# Fitting a nanobody to a helical protein surface

How can a binder cover exposed hydrocarbon while accommodating the charges around it? That is the problem posed by this N-terminal domain-containing protein from Bacteroidales, whose largely helical site mixes nonpolar, polar and charged side chains. Every structure and binding outcome here is computed, and none is measured.

Target, possibly a single domain: METTAKKQISERQLSVIREKRNRLKEISAPFKALVKDGEINTINQGLTALYASQGHSDLKTLRQWNEAGKRVKKGEHALLLWGKPKGRKRREQPEDGREVDSLDFFPICFVFSVDQVEDRRA

Starting nanobody: QVQLVESGGGLVQTGDSLRLSCAASGRLDIVFGEGWFRQAPGKERELVAAINLIKGSTYYADFAKGRFTISRDNAKNMLYLRMSSLKPEDTAVYYCAAGRSPRIPTRPEEYNYWGQGTQVTVSS

Modelled complex:
Amino acid sequence: METTAKKQISERQLSVIREKRNRLKEISAPFKALVKDGEINTINQGLTALYASQGHSDLKTLRQWNEAGKRVKKGEHALLLWGKPKGRKRREQPEDGREVDSLDFFPICFVFSVDQVEDRRA
Amino acid sequence: QVQLVESGGGLVQTGDSLRLSCAASGRLDIVFGEGWFRQAPGKERELVAAINLIKGSTYYADFAKGRFTISRDNAKNMLYLRMSSLKPEDTAVYYCAAGRSPRIPTRPEEYNYWGQGTQVTVSS
């Protein structure tokens, strides 16, 4: 019986992660241009401002919200940011000569705004 | 994708104030700027005011400076135009517009989504 901390990700879960990554890349594209031009410092700065324009502020991970005594409201969905690369194995260059998108080295960071959470006692 | 619905137009007298509203819905993760335009009969559509949703900066046409204020309720995805000291020359159809450029465009052809417009008529 397997009791280790590692779990095998299902093909369905991998498909959902790829879909979310593709969407995050899509909404990130205009901010890449702004970063190149020096108008904003990071893509996440642009994403955070975009979410704020939709009424979302105080972005934290689920763990951070739990540490603050909050829980995510039923039916809420995470907002997406780029996480820090962990410095693990680098992805090998594909042998067929395809270009590797630099964003492929960044994990997705799942966050929620203060409007998406509630006190645990509620 | 993005739907915009204006409201708040009507008939008012010179010197009155009026607040226009624009409700935005749909795929808002591709909207980086919003603005108000107006078009009087026989004239070209012209910018009134715009807001950059990423930087928060605003732009006003010369005729609007000091009289009109663009603002936003981000929680409701509502864009507003408060117009004060209205004049007969402000009579026009007012349009809410949204764009996918993260910079503030001033030309109507640079905006991707439009409402149906709301009539403002200012009598003397």

Numbering is sequential along each chain, without an antibody scheme. Swaps always belong to the binder, and each variant is built from and compared with the incumbent, the best design so far.

## V31W, I54L and P102K

Problem. What happens with a swap in each binding loop: V31W in CDR1, I54L in CDR2 and P102K in CDR3?

Solution. The variant is a far poorer predicted binder and has no reliable docking. In the incumbent, Val31 grazes target Leu50, Ile54 rests against target Phe31 and Leu50, and Pro102 meets target Pro30 and Leu34. Added bulk, altered branching or a charge amid hydrocarbon could each be responsible.

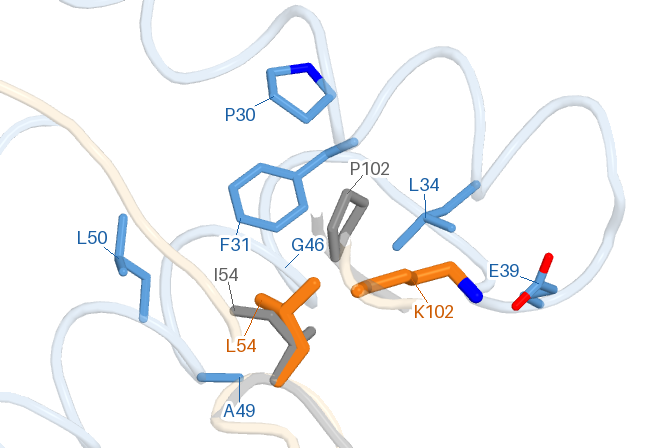
I54L and P102K are overlaid on the earlier pose near target Pro30, Phe31, Leu34 and Leu50, with old side chains gray, new ones orange and target residues blue. Dashes in these pictures mark polar contacts in a single prediction; some don't hold up in repeat predictions, and the text doesn't count them.

## F32I, L53Q and I54V

Problem. How does F32I in CDR1 fare alongside L53Q and I54V in CDR2?

Solution. Predicted affinity is much lower, and the placement becomes uncertain. The incumbent's Phe32 covers target Pro30, Phe31 and Leu50, while its Leu53 leans on target Ser53. Shrinking Phe32 and Ile54 together may leave the hydrophobic patch underfilled, though no swap is isolated.

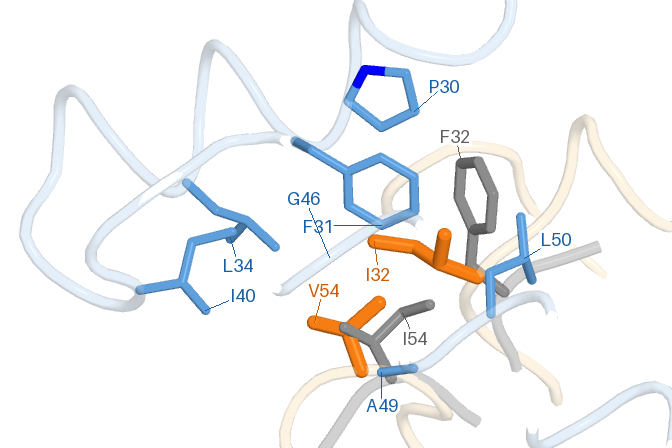
F32I and I54V are shown with target Pro30, Phe31, Leu34 and Leu50.

## L28R and R103M

Problem. What follows when CDR1 gains an arginine through L28R and CDR3 loses one through R103M?

Solution. This variant scores far below the incumbent, with no dependable binding geometry. Binder Leu28 had a backbone hydrogen bond to target Gln54, and binder Arg103 formed salt bridges with target Asp37 and Glu39. Neutral methionine cannot replace that charge pairing, but Arg28 may share the blame.

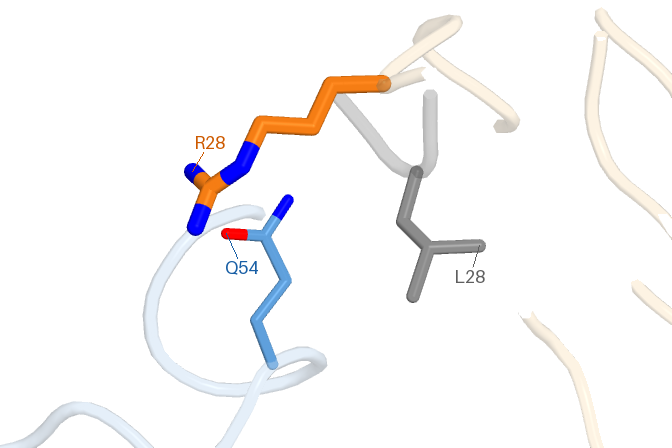
L28R is overlaid on the earlier pose beside target Gln54.

## R27Y and D29M

Problem. What does removing charge from CDR1 with R27Y and D29M do?

Solution. The result is a much poorer predicted binder that finds no settled position. Binder Arg27 sat near the like charge of target Arg23, while binder Asp29 paired with that arginine and touched target Ile27. The swaps remove both a repulsion and an attraction, so their individual effects stay unknown.

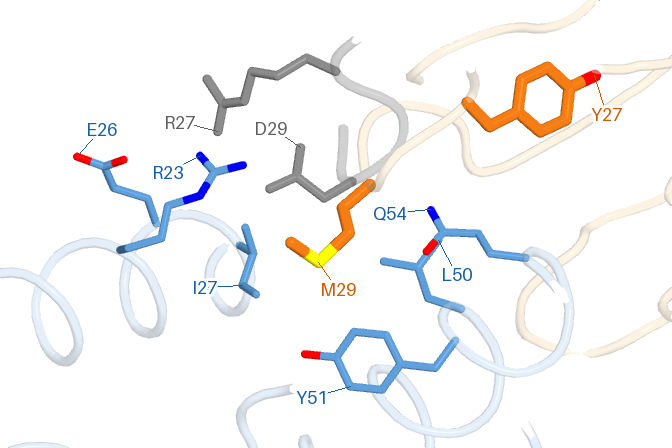
R27Y and D29M appear with target Arg23, Glu26, Ile27 and Gln54.

## F32W and I54L

Problem. How do the conservative swaps F32W in CDR1 and I54L in CDR2 perform?

Solution. Predicted affinity is far lower, and the docking is unreliable. Both original side chains lie against target Phe31 and Leu50. Their replacements remain hydrophobic, which suggests that shape matters here too.

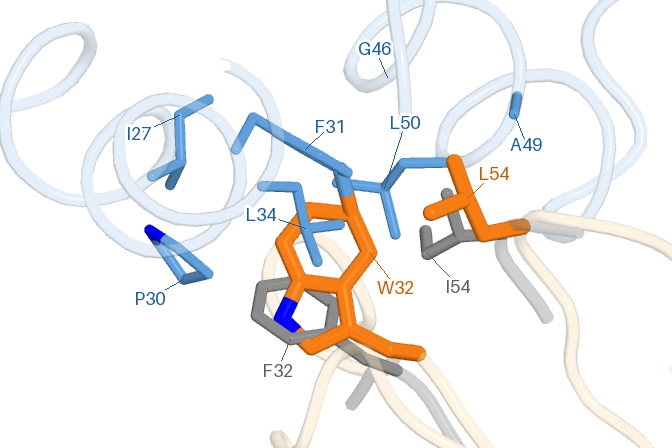
F32W and I54L are drawn with target Pro30, Phe31 and Leu50.

## V31Y

Problem. What is the effect of V31Y alone in CDR1?

Solution. It scores far below the incumbent and yields no trustworthy complex. Binder Val31 only brushes target Leu50, so lost contact explains little. A large ring may crowd the interface or distort the loop, an inference that also fits the earlier tryptophan variant.

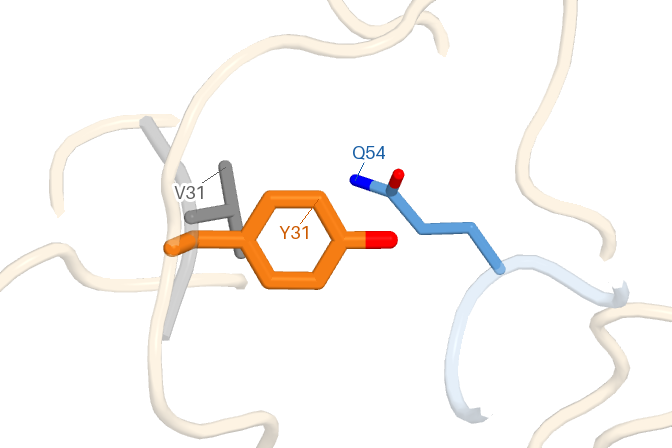
V31Y is shown near target Gln54.

## I54G

Problem. What happens when I54G removes a CDR2 side chain?

Solution. Predicted affinity is much lower, with the binder's position left in doubt. Glycine cannot cover target Phe31 and Leu50 as isoleucine does, and it may also loosen the loop. This lone swap shows that the modelled interface depends on Ile54.

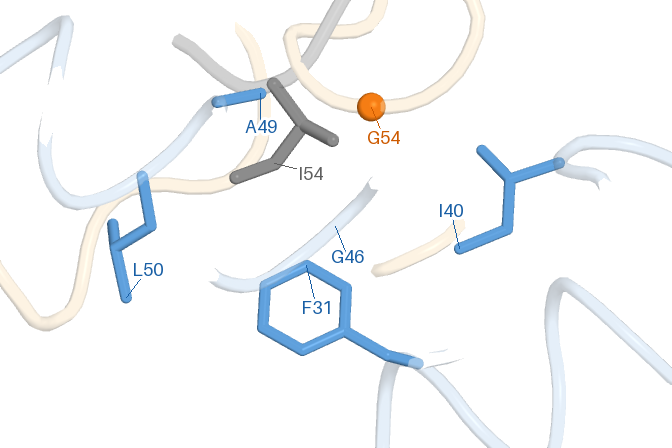
I54G appears with target Phe31, Ala49 and Leu50.

## L28D and D29E

Problem. How does a more acidic CDR1, with L28D and D29E, compare?

Solution. It is a better predicted binder and becomes the incumbent. Binder Asp28 gives up leucine's backbone bond to target Gln54 and just grazes target Arg23. Binder Glu29 makes no lasting contact, losing aspartate's salt bridge.

The gain may come from a shifted loop. Binder Arg27 no longer lies close to target Arg23, binder Ile30 reaches target Ile27 and Leu50, and binder Ile54 adds target Ala49. These changes apparently outweigh the losses, which include binder Phe32's contact with target Leu50 and binder Asn74's backbone bond to target Gly55.

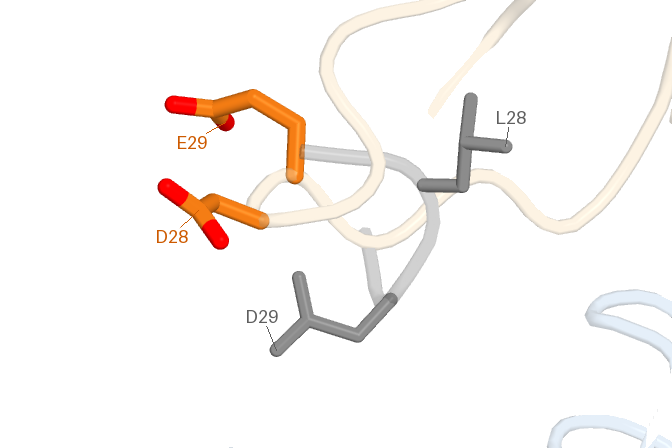
L28D and D29E are shown with the old binder overlaid on the new pose and no target residue near enough to draw.

## K55L

Problem. What comes of trading charge for hydrocarbon with K55L in CDR2?

Solution. Predicted affinity is higher, and the swap is carried forward. Binder Lys55 formed a salt bridge with target Glu39, whereas leucine simply rests against that residue. An exposed salt bridge can contribute little because both partners must shed water, so nonpolar contact may be worth more here.

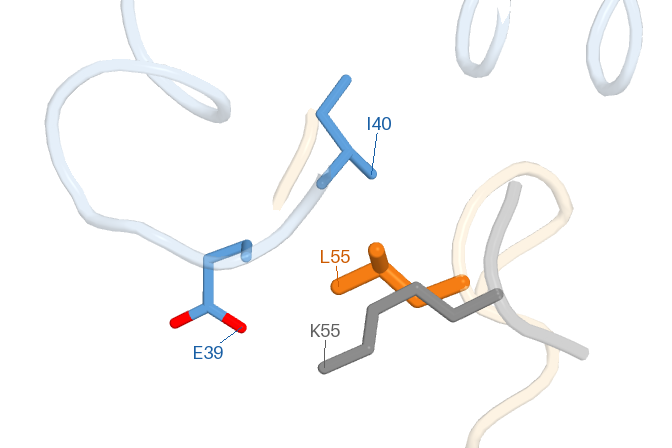
K55L is drawn beside target Glu39 and Ile40.

## I30H and I54V

Problem. How does I30H in CDR1 combine with I54V in CDR2?

Solution. The variant scores far below the incumbent. Binder His30 touches target Ile27 where isoleucine touched Leu50. Binder Val54 keeps its predecessor's partners and adds target Gly46, and binder Glu29 pairs with target Arg23. However, framework Asn74 loses both its hydrogen bond and its packing with target Ala52. That loss or the more polar histidine may matter, but the contacts do not settle the cause.

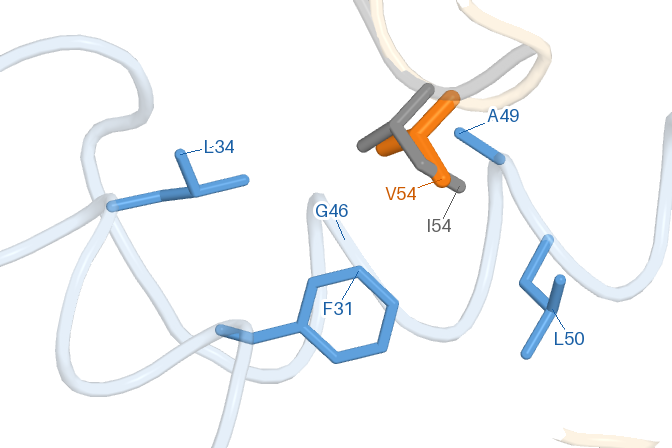
I54V is shown with target Phe31, Gly46, Ala49 and Leu50.

## R103V

Problem. What does R103V do by itself in CDR3?

Solution. It gives a poorer predicted binder. Binder Arg103 had a salt bridge to target Asp37, while the short, neutral valine makes no stable contact. This position seems to need reach and positive charge, consistent with the earlier methionine variant.

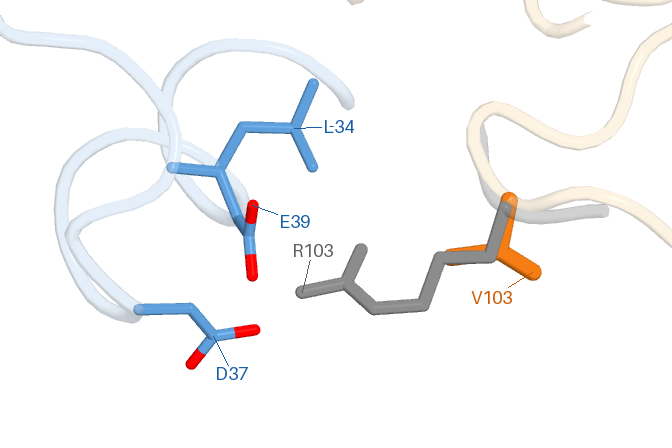
R103V appears with target Leu34, Asp37 and Glu39.

## G33I and R107N

Problem. How do G33I in CDR1 and R107N in CDR3 affect the design?

Solution. Predicted affinity is essentially unchanged, and the incumbent stays. Neither position holds a persistent target contact before or after, which probably explains the indifference.

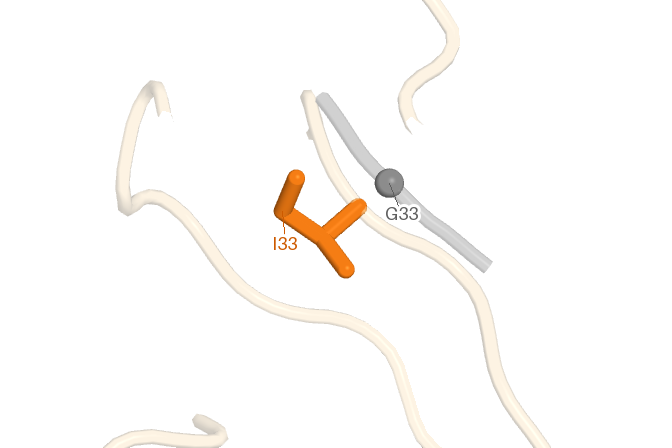
G33I is shown with no target residue near enough to draw.

## L53H, I54L and P102Y

Problem. What results from L53H and I54L in CDR2 with P102Y in CDR3?

Solution. The design is a far poorer predicted binder, without a credible docking. The swaps alter Leu53 beside target Ser53, Ile54 on target Phe31, Ala49 and Leu50, and Pro102 on target Pro30 and Leu34. Leucine at binder position 54 again accompanies a large drop, but it is never tested alone.

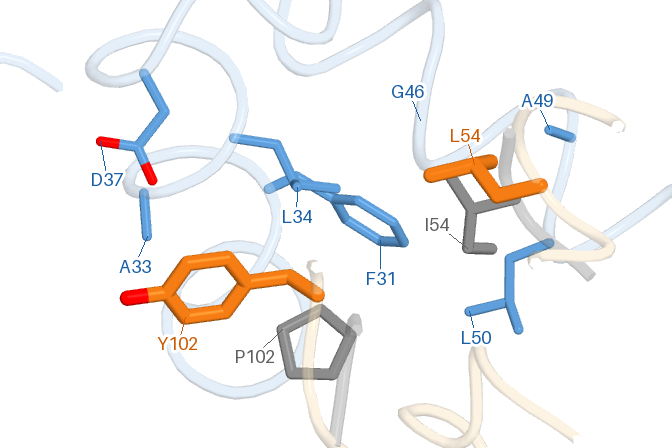
I54L and P102Y are drawn with target Phe31, Leu34, Asp37 and Leu50.

## L53F, L55F and P102L

Problem. How do larger hydrophobic residues fare, with L53F and L55F in CDR2 and P102L in CDR3?

Solution. Predicted affinity is far lower, and no placement is convincing. The binder's leucines had touched target Ser53 and Glu39, and its proline target Pro30 and Leu34. The rings may not fit, or CDR3 may need proline's rigidity. Every variant replacing Pro102 fares badly, though each carries other swaps.

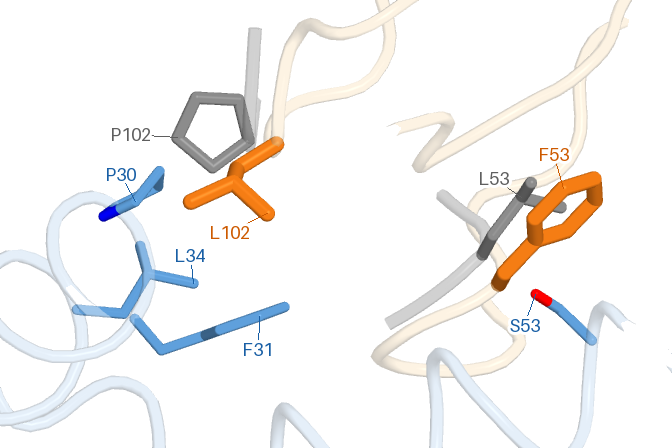
L53F and P102L appear with target Pro30, Phe31, Leu34 and Ser53.

## I30F, F32Y and N52S

Problem. What happens with I30F and F32Y in CDR1 plus N52S in CDR2?

Solution. This variant scores far above the incumbent and replaces it. Binder Tyr32 keeps phenylalanine's contacts with target Pro30 and Phe31, regains Leu50, and hydrogen-bonds to the backbone of target Ile27. Binder Phe30 lies against Ile27 instead of Leu50, while binder position 52 makes no steady contact either way.

Binder Leu55 and Arg103 also reach target Leu34, and Arg103 recovers its salt bridge to target Glu39. Tyrosine's hydroxyl is a plausible contributor, but the credit belongs to the swaps together.

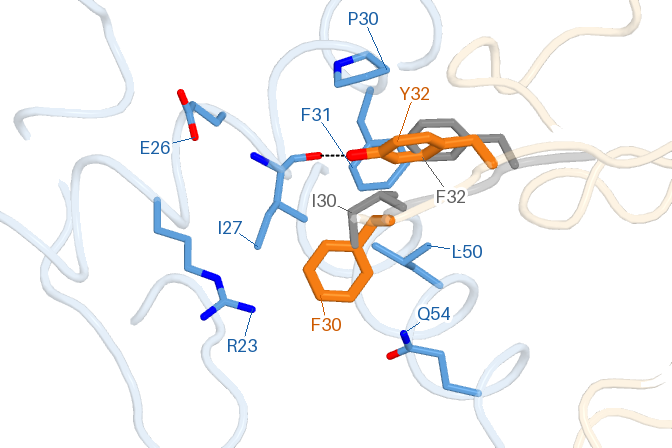
I30F and F32Y are shown with target Ile27, Pro30, Phe31 and Leu50.

## The resulting design

The overall best carries L28D, D29E, I30F, F32Y, N52S and K55L. It is a far better predicted binder than the start, with a confidently modelled interface.

Final nanobody: QVQLVESGGGLVQTGDSLRLSCAASGRDEFVYGEGWFRQAPGKERELVAAISLILGSTYYADFAKGRFTISRDNAKNMLYLRMSSLKPEDTAVYYCAAGRSPRIPTRPEEYNYWGQGTQVTVSS

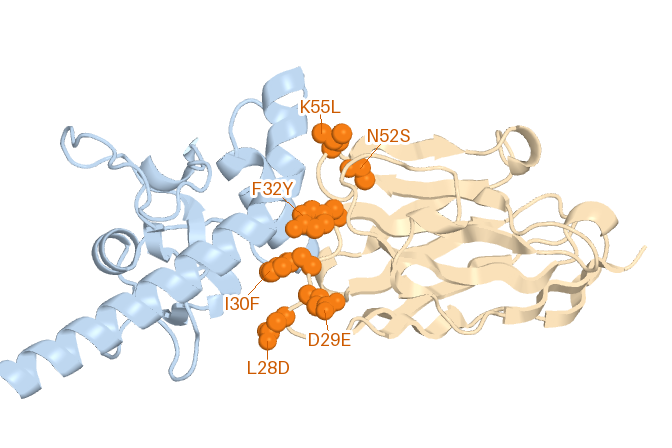
The final complex shows the target in pale blue, the binder in pale orange and side chains that differ from the start as orange spheres.

## What this target wants

The predictions favor closely fitted cover for target Ile27, Pro30, Phe31, Leu34, Ala49 and Leu50. The binder supplies it with aromatic Phe30 and Tyr32, branched Ile54 and compact Pro102, with tyrosine also bonding to the target backbone.

At the acidic edge, they favor long, positive Arg103 toward target Asp37 and Glu39, but nonpolar leucine at binder position 55. Near target Arg23, the acidic binder pair Asp28 and Glu29 is preferred even without a salt bridge. Binder Leu53 rests on target Ser53, while framework Arg72 and Asn74 hydrogen-bond to the backbone of target Ser53 and Ala52, respectively.

The predictions argue against a large ring at binder position 31, stripping the side chain from 54, or removing the charge at 103. Replacing Leu53 or Pro102, or putting isoleucine or tryptophan at 32, also looks risky, though that evidence comes only from combined swaps.